# Side-chain chemistry at an acidic site on a NUDIX protein

A surface crowded with glutamates is awkward to bind. Carboxylates are well hydrated, and a partner that covers them must repay the water they lose with salt bridges, hydrogen bonds or close packing nearby. This was the problem posed by a NUDIX domain-containing protein from Planctomycetota, whose site combined glutamate-rich helices with loops bearing aromatic residues. The binder was a 118-residue nanobody. All structures and binding effects described here were computed, and none was measured.

Target, possibly one domain of the protein: MNELPHKIAVLCYLYDHAGRVLLLHRRQMPNAGMYSPIGGKLHESEGEGPHECALREIEEEIGLALSYDEIHLTGIVTERAYEHQTHWMMFLFEVTRPVRHDELKWTEFREGVLEWVPLEDVPGLDIPSTDREVMWPLVQQHRGGGFFMAHIDWGADELSWRLVESSQAE

Starting nanobody: EVQLQESGGGLVQAGGSLRLSCAASGSLSNIFYMGWYRQAPGKQREVVAVIFSDGSTRYVDSVKGRFTISRDNAKNTVYLQMNSLKPEDTAVYYCNVKKRNLYGGREWGKGTLVTVSS

Folding the sequences together gives this model.
């Protein structure tokens, strides 16, 4: 069996004042046609840290320059053998203040279209099964300063996962 | 340490086109993006379009489909092709470079005036 590549990415969850989350309706692979939070891969050859990457991806994707104290690492998710192709390590961030709609400098670009989605509608969107079953519920449960770590395993052709660590905001 | 020189502004009728140029010189390593901002009288400076070091582009919604940002790496020059101009596009247009967070820094050109008559 060939070794699978291991990639590192960030996911960033931004909320408005009215109970909506910012999602990208994707136009390009992976997951073309699905919804996801904004984010992207670390620039690993440059030694980029996850917090640096989150700030960079937010500025690139929506044009908003945030500071380190405006983001919080809500979780780490490791994923074995997604689609039998890739191991992932994902750092999940929340923006710690509401974002106004007029702070988005652009909403449509080659990668997709940004949409403000009511929180209650997210489970009904076309999103990856790992987001629906694992990441979205855990992010919501730990929102507001909590932290979790979870492991997702595709080794038996079924999604299995475990909550490894969890703490709630005080 | 980065010097920026804009050109190409002027007076044009609504529906017309202009092409702005921004030649960059000096220390050009570690650039996050180059781009164009504009400031209309009595308003805050706002971003118009940016081109990132990997070639990806972003546009504010009000200019999407009408403006195109591009780069000539051999000349270290960034262009803004502005089509279907409207009176609301009247502003001083500034070229801008931003370096990566660890290297900080944002540099501005002196600006070039674009006036779109009705």
């Amino acid at each position: 069996m060939n070794e699978l590549p291991h990639k590192i990415a960030v996911l960033c969850y931004l909320y408005d004042h009215a109970g909506r989350v910012l999602l990208l309706h994707r136009r390009q692979m992976p997951n073309a046609g699905m919804y996801s939070p904004i984010g992207g891969k670390l620039h690993e050859s440059e030694g980029e840290g996850p917090h640096e990457c989150a700030l960079r991806e937010i500025e690139e994707e929506i044009g908003l320059a945030l500071s380190y104290d405006e983001i919080h690492l809500t979780g780490i998710v490791t994923e074995r053998a997604y689609e039998h192709q890739t191991h992932w390590m994902m750092f999940l961030f929340e923006v710690t203040r509401p974002v106004r709609h007029d702070e988005l400098k652009w909403t449509e670009f080659r990668e997709g279209v940004l949409e403000w989605v009511p929180l209650e509608d997210v489970p009904g969107l076309d999103i990856p099964s790992t987001d629906r079953e694992v990441m979205w519920p855990l992010v919501q449960q730990h929102r507001g300063g909590g932290f979790f770590m979870a492991h997702i395993d595709w080794g038996a052709d079924e999604l299995s996962w475990r909550l490894v660590e969890s703490s709630q905001a005080e | 340490e980065v010097q920026l020189q804009e050109s190409g502004g002027g007076l044009v009728q609504a529906g017309g086109s202009l092409r702005l140029s921004c030649a960059a010189s000096g220390s050009l390593s570690n650039i996050f993006y180059m781009g164009w901002y504009r400031q209309a009288p009595g308003k805050q400076r706002e971003v118009v379009a940016v081109i990132f070091s990997d070639g990806s582009t972003r546009y504010v919604d009000s200019v999407k489909g009408r403006f195109t940002i591009s780069r000539d790496n051999a000349k270290n020059t960034v262009y803004l092709q502005m089509n279907s101009l409207k009176p609301e596009d009247t502003a001083v247009y500034y070229c801008n470079v931003k370096k990566r967070n660890l290297y900080g820094g944002r540099e501005w050109g002196k600006g070039t005036l674009v006036t779109v008559s009705s």

Residues are numbered sequentially along each chain, without an antibody numbering scheme. Substitutions were always in the nanobody, and each mutant was made from and compared with the best design so far.

## The CDRs across the acidic helices and aromatic loop

The first mutant, F32N with R100H, was expected to be a weaker binder than the starting design. F32, in CDR1, had rested against target R56, E59 and E60, while R100, in CDR3, had formed a salt bridge with target E46. With both the ring and the charge removed, the nanobody could not be placed reliably, and either loss may have been responsible.

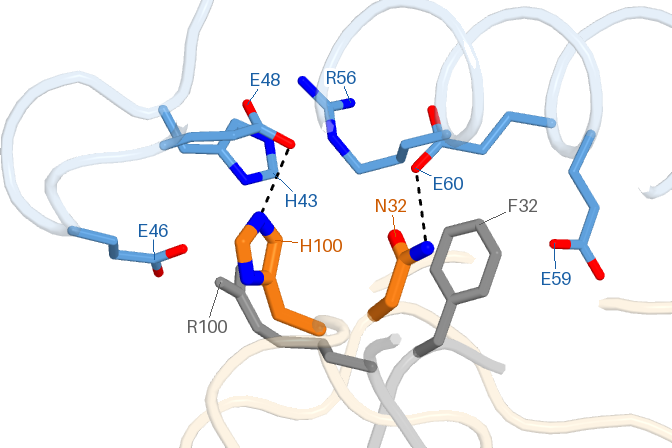
R100H and F32N near target H43, E46, R56, E59 and E60, with old side chains gray, new ones orange and target residues blue. Here and below, any dashes link polar atoms that lie close in one sampled model; the discussion ignores those that don't recur across predictions.

Combining V50W with L102F also gave a weaker predicted binder. V50, in CDR2, had touched target W106, and L102, in CDR3, had touched target E52. The mutant had no dependable binding mode. One or both aromatic rings may have been too bulky for spaces that suited aliphatic groups.

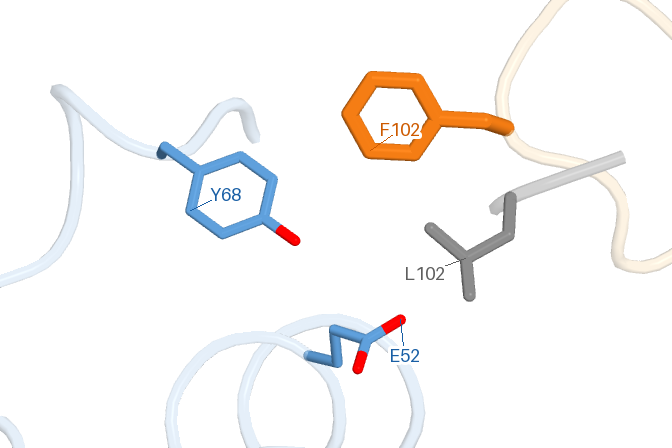
L102F beside target E52 and Y68.

R58Y, in CDR2, was likewise expected to weaken binding. The arginine had lain against target W106 and F109 and hydrogen-bonded to the backbone of target E60. Tyrosine offered a flat surface, but without the charge or flexible reach that probably let arginine serve both aromatic and polar partners. Its docking was uncertain, and the starting design was retained.

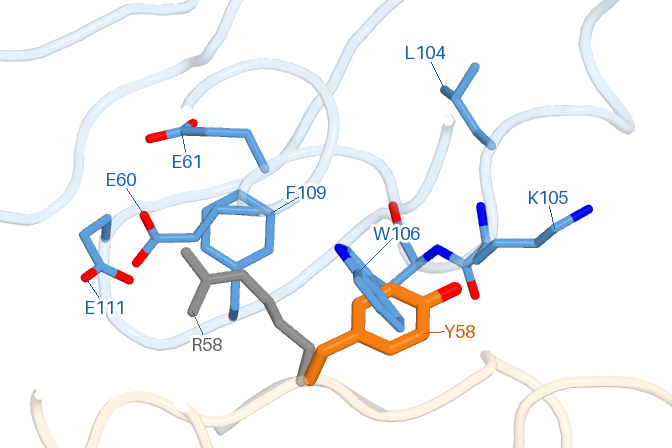
R58Y among target E60, W106, F109 and E111.

## The neighborhoods of target E59 and W106

The K98R mutant was expected to be a stronger binder and became the best design so far. This CDR3 position kept its salt bridge with target E59, and nanobody Y33 gained packing and a hydrogen bond with the same glutamate. The broad guanidinium group may have held the carboxylate in a position that CDR1 could share.

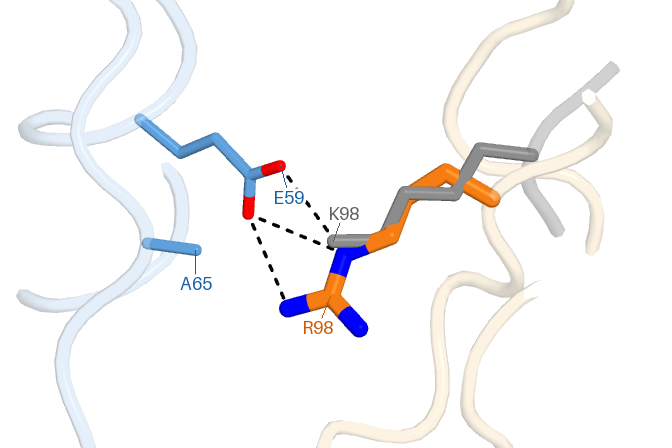
K98R with target E59 and A65.

Y33H together with Y103W produced a far weaker predicted binder, with no well-defined complex. Histidine shortened the CDR1 side chain that had reached target E59, whereas Y103, in CDR3, had made no persistent target contact. Position 33 was therefore the likelier cause, although the substitutions were not separated.

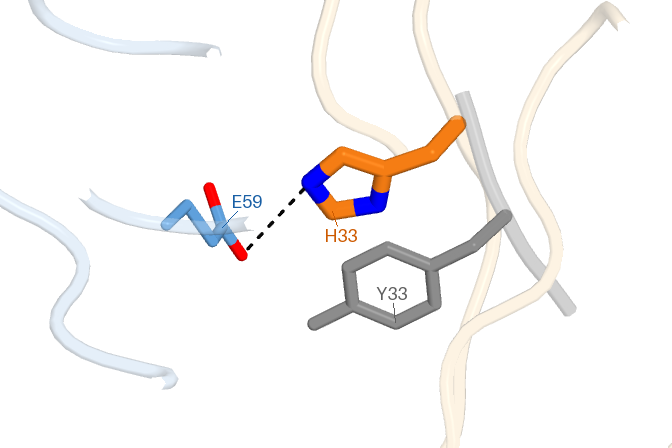
Y33H next to target E59.

With R58F, binding was expected to be much weaker. Phenylalanine could not donate the arginine's hydrogen bond to the target E60 backbone, and the model no longer settled on an orientation. As with tyrosine, a ring alone seemed insufficient beside target W106 and F109.

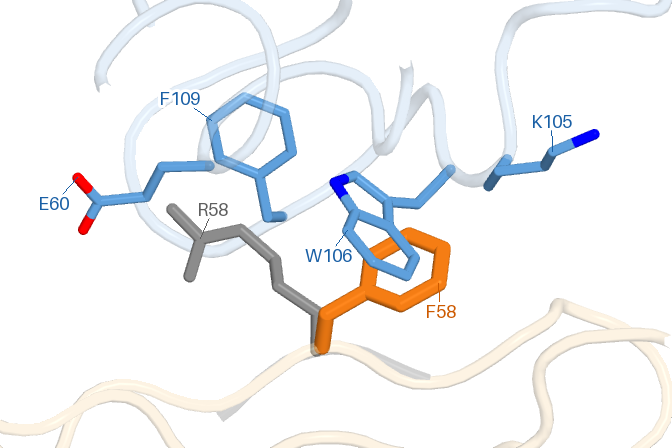
R58F near target E60, W106 and F109.

The prediction for Y33R was also a far weaker binder. The tyrosine's packing and hydrogen bond with target E59 gave way to an unreliable placement. A cation might seem ideal beside a glutamate, but nanobody R98 already paired with this one, and a second arginine may have added repulsion while removing a useful ring.

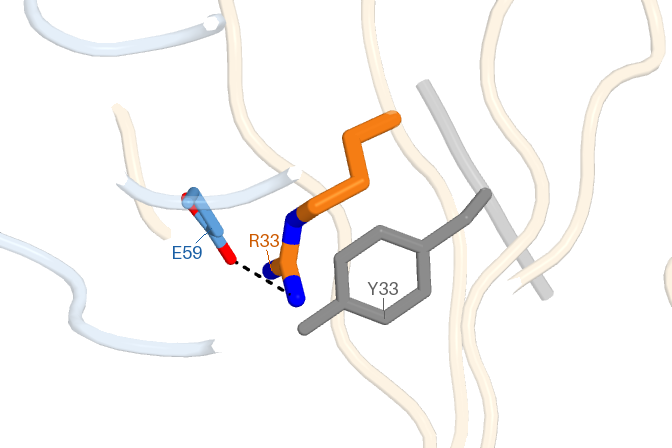
Y33R beside target E59.

## CDR1 and CDR2 along the helix face

The mutant carrying F32W and F52V was expected to be a far stronger binder, and both substitutions joined K98R in the best design so far. The nanobody shifted on the target. W32 lay across target E52, R56 and E59, while the smaller V52, in CDR2, kept contact with target E60. Nanobody R100 moved its salt bridge from target E46 to E52 and hydrogen-bonded to the E46 backbone, and nanobody D54 escaped its unfavorable proximity to target E60. A larger ring and a trimmed neighbor may have seated the loops better, but their contributions could not be separated.

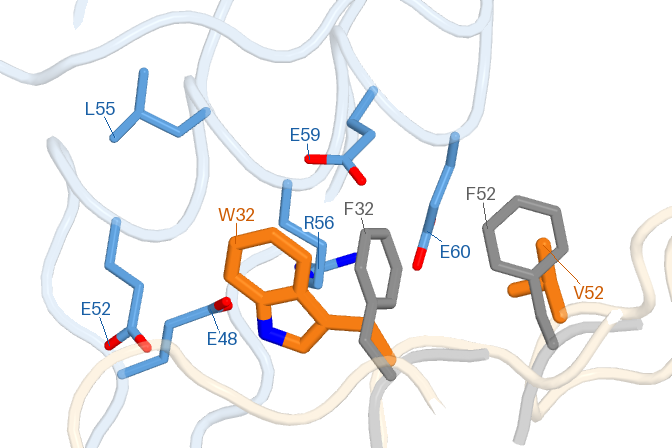
F32W and F52V against target E52, R56, E59 and E60.

W32Q was expected to leave a much weaker binder. Glutamine touched only target R56, and nanobody R100 lost its packing against target E52 and its backbone hydrogen bond, regaining the salt bridge with target E46. The indole's broad face, covering the aliphatic stems of charged residues, was apparently worth more here than a polar amide.

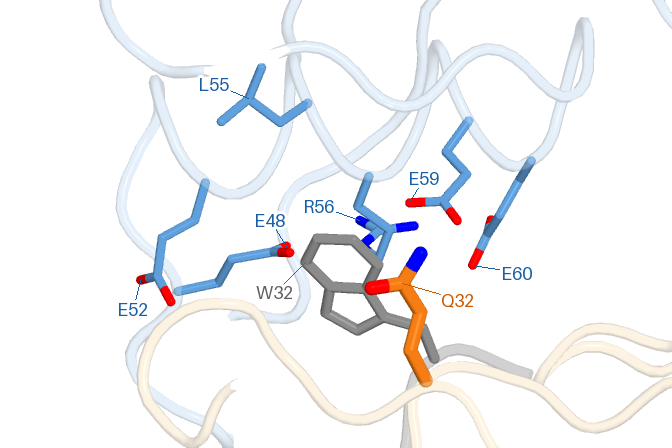
W32Q near target E52, R56, E59 and E60.

## The H43 loop, the helix and the aromatic patch

R58Q paired with R100V likewise gave a far weaker predicted binder. At this stage R58 lay against target W106 and F109 and formed a salt bridge with target E111, while R100 paired with target E52. Neutralizing both arginines left no credible complex, plausibly because charge complementarity was lost at separate parts of the site.

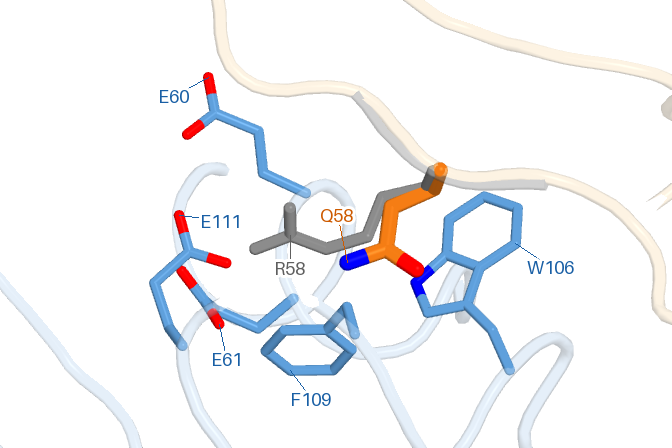
R58Q among target E60, W106, F109 and E111.

The R98K and R100Y mutant was expected to bind about as well as the best design so far, and was not carried forward. K98 preserved the salt bridge with target E59, although nanobody Y33 lost its hydrogen bond there. Y100 gave up the pairing with target E52, instead hydrogen-bonding to target H43 and contacting E46, E48 and R56. Nanobody S53 gained hydrogen bonds to target E60. Gains and losses may have cancelled, suggesting that position 100 could work without a charge.

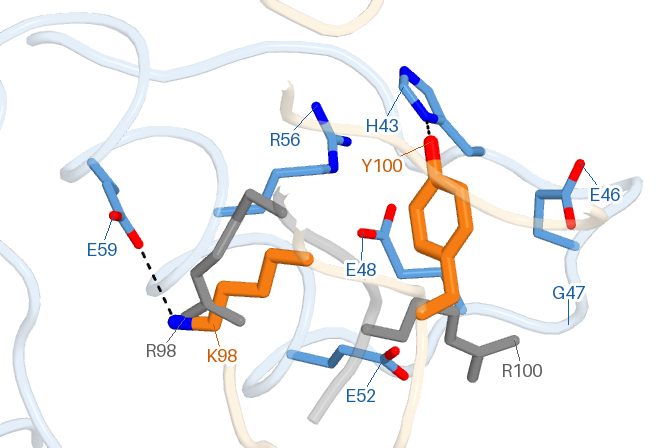
R100Y and R98K with target H43, E46, E48, E52, R56 and E59.

For Y33N, the expectation was a much weaker binder. Asparagine lost the tyrosine's contacts with target E59 and only grazed E60. New hydrogen bonds from nanobody S53 to target H43 and E60 evidently did not compensate. Taken with the histidine and arginine mutants, this suggested that polarity could not replace tyrosine's size and shape.

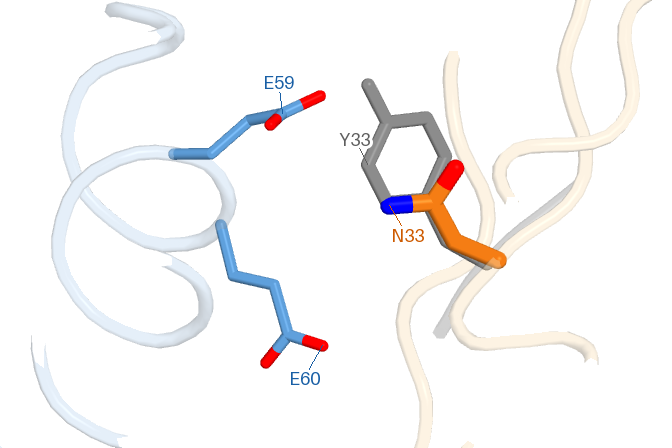
Y33N near target E59 and E60.

V50W combined with R58F was expected to bind far more weakly, and its position on the target was unresolved. Both original residues had touched target W106, and the arginine had also paired with target E111. Since R58F had been damaging by itself, this mutant said little about tryptophan at position 50.

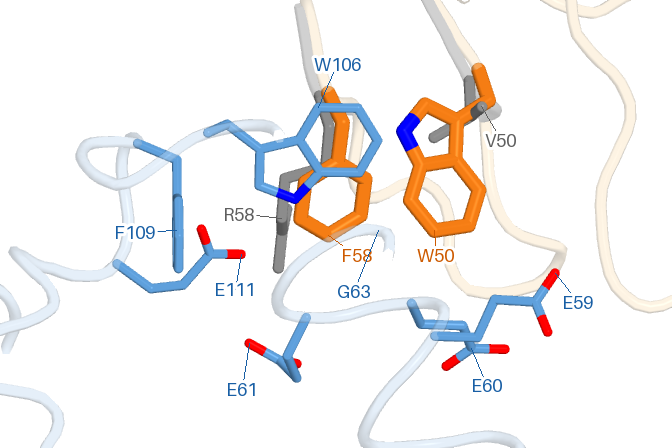
R58F and V50W near target E60, W106, F109 and E111.

R58A, too, yielded a far weaker predicted binder. A methyl group could neither cover target W106 and F109 nor pair with E111, and no trustworthy arrangement emerged. Excess bulk was thus unlikely to be the whole problem with the aromatic replacements, and arginine's own chemistry appeared to matter.

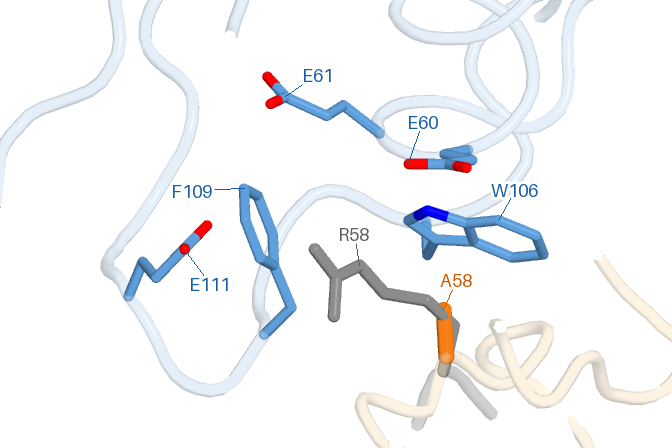
R58A with target E60, W106, F109 and E111.

The Y59K and R100H mutant was expected to be a stronger binder, and it became the best design so far. K59, in CDR2, only brushed target K105 and W106, much as the tyrosine had brushed W106, so contacts did not explain any contribution from it. H100 exchanged the salt bridge with target E52 for a hydrogen bond to target H43 and packing against H43, E46 and E48. Nanobody S53 gained hydrogen bonds to target H43 and the E60 backbone, while nanobody Y33 and K64 lost theirs to target E59 and the E108 backbone, respectively. A compact polar ring may have suited this loop, though neither substitution was tested alone. R100H had fared worse alongside F32N, so its value may have depended on the surrounding residues.

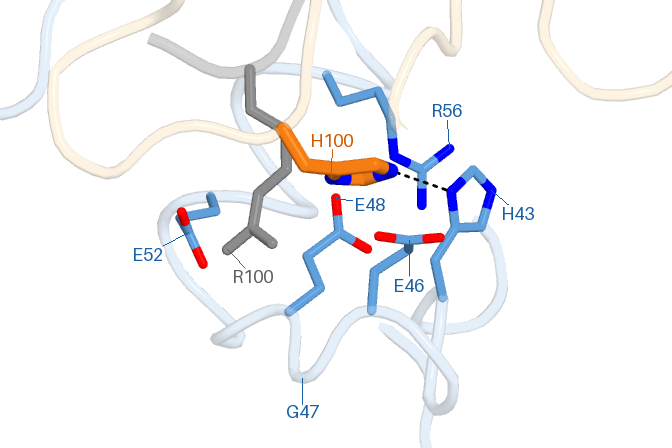
R100H among target H43, E46, E48, E52 and R56.

R98G was expected to make a much weaker binder. Glycine abolished this position's salt bridge with target E59 and may also have loosened CDR3. A new hydrogen bond from nanobody H100 to target E48 did not appear to offset the loss.

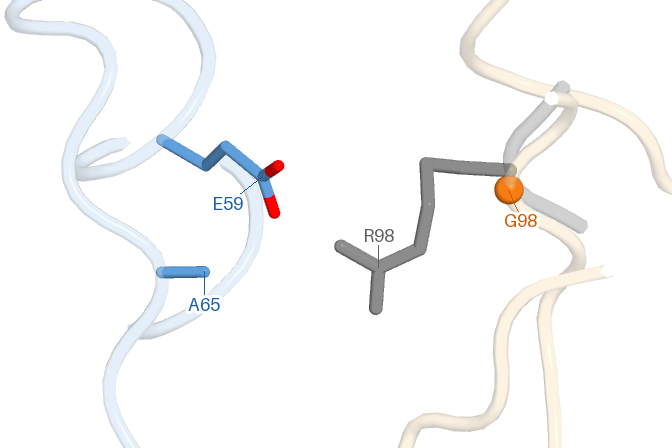
R98G near target E59 and A65.

## What the site asks of a binder

The best design overall carried F32W, F52V, Y59K, K98R and R100H. It had a confidently modelled interface and was expected to be a far stronger binder than the starting nanobody.

Final nanobody: EVQLQESGGGLVQAGGSLRLSCAASGSLSNIWYMGWYRQAPGKQREVVAVIVSDGSTRKVDSVKGRFTISRDNAKNTVYLQMNSLKPEDTAVYYCNVRKHNLYGGREWGKGTLVTVSS

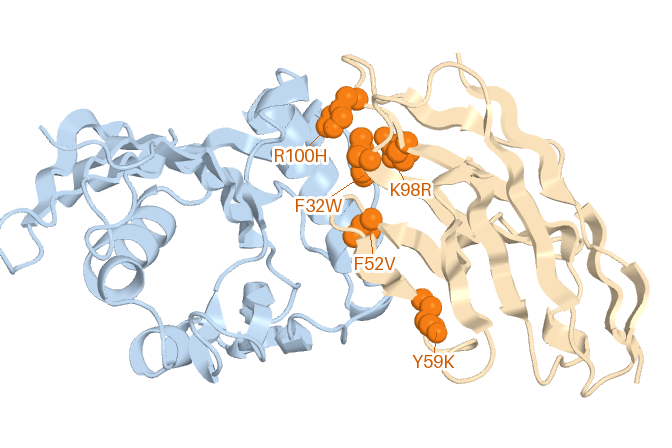
The final complex, with the target pale blue, the nanobody pale orange and side chains that differ from the start shown as orange spheres.

The predictions favored a mixture of aromatic cover and well-placed positive charge. Along the helix bearing target R56, E59 and E60, they favored a large ring at nanobody position 32, tryptophan paired with valine at 52, and tyrosine at 33. Position 98 called for a cation, preferably arginine, facing target E59, which nanobody R106 also engaged in the final model. Arginine at 58 linked the target E60 backbone to W106 and F109, with nanobody V47 and V50 also contacting W106. Position 100 was more permissive, with histidine or tyrosine able to meet the target H43 loop.

The predictions disfavored every replacement tried for nanobody R58 and Y33, small polar residues at 32, and glycine at 98. Added bulk at 50, 102 or 103 appeared only in weaker double mutants and remained suspect rather than excluded. Even on this acidic surface, positive charge was not favored everywhere: arginine at 33 was strongly disfavored, and the best design had given up the arginine at 100.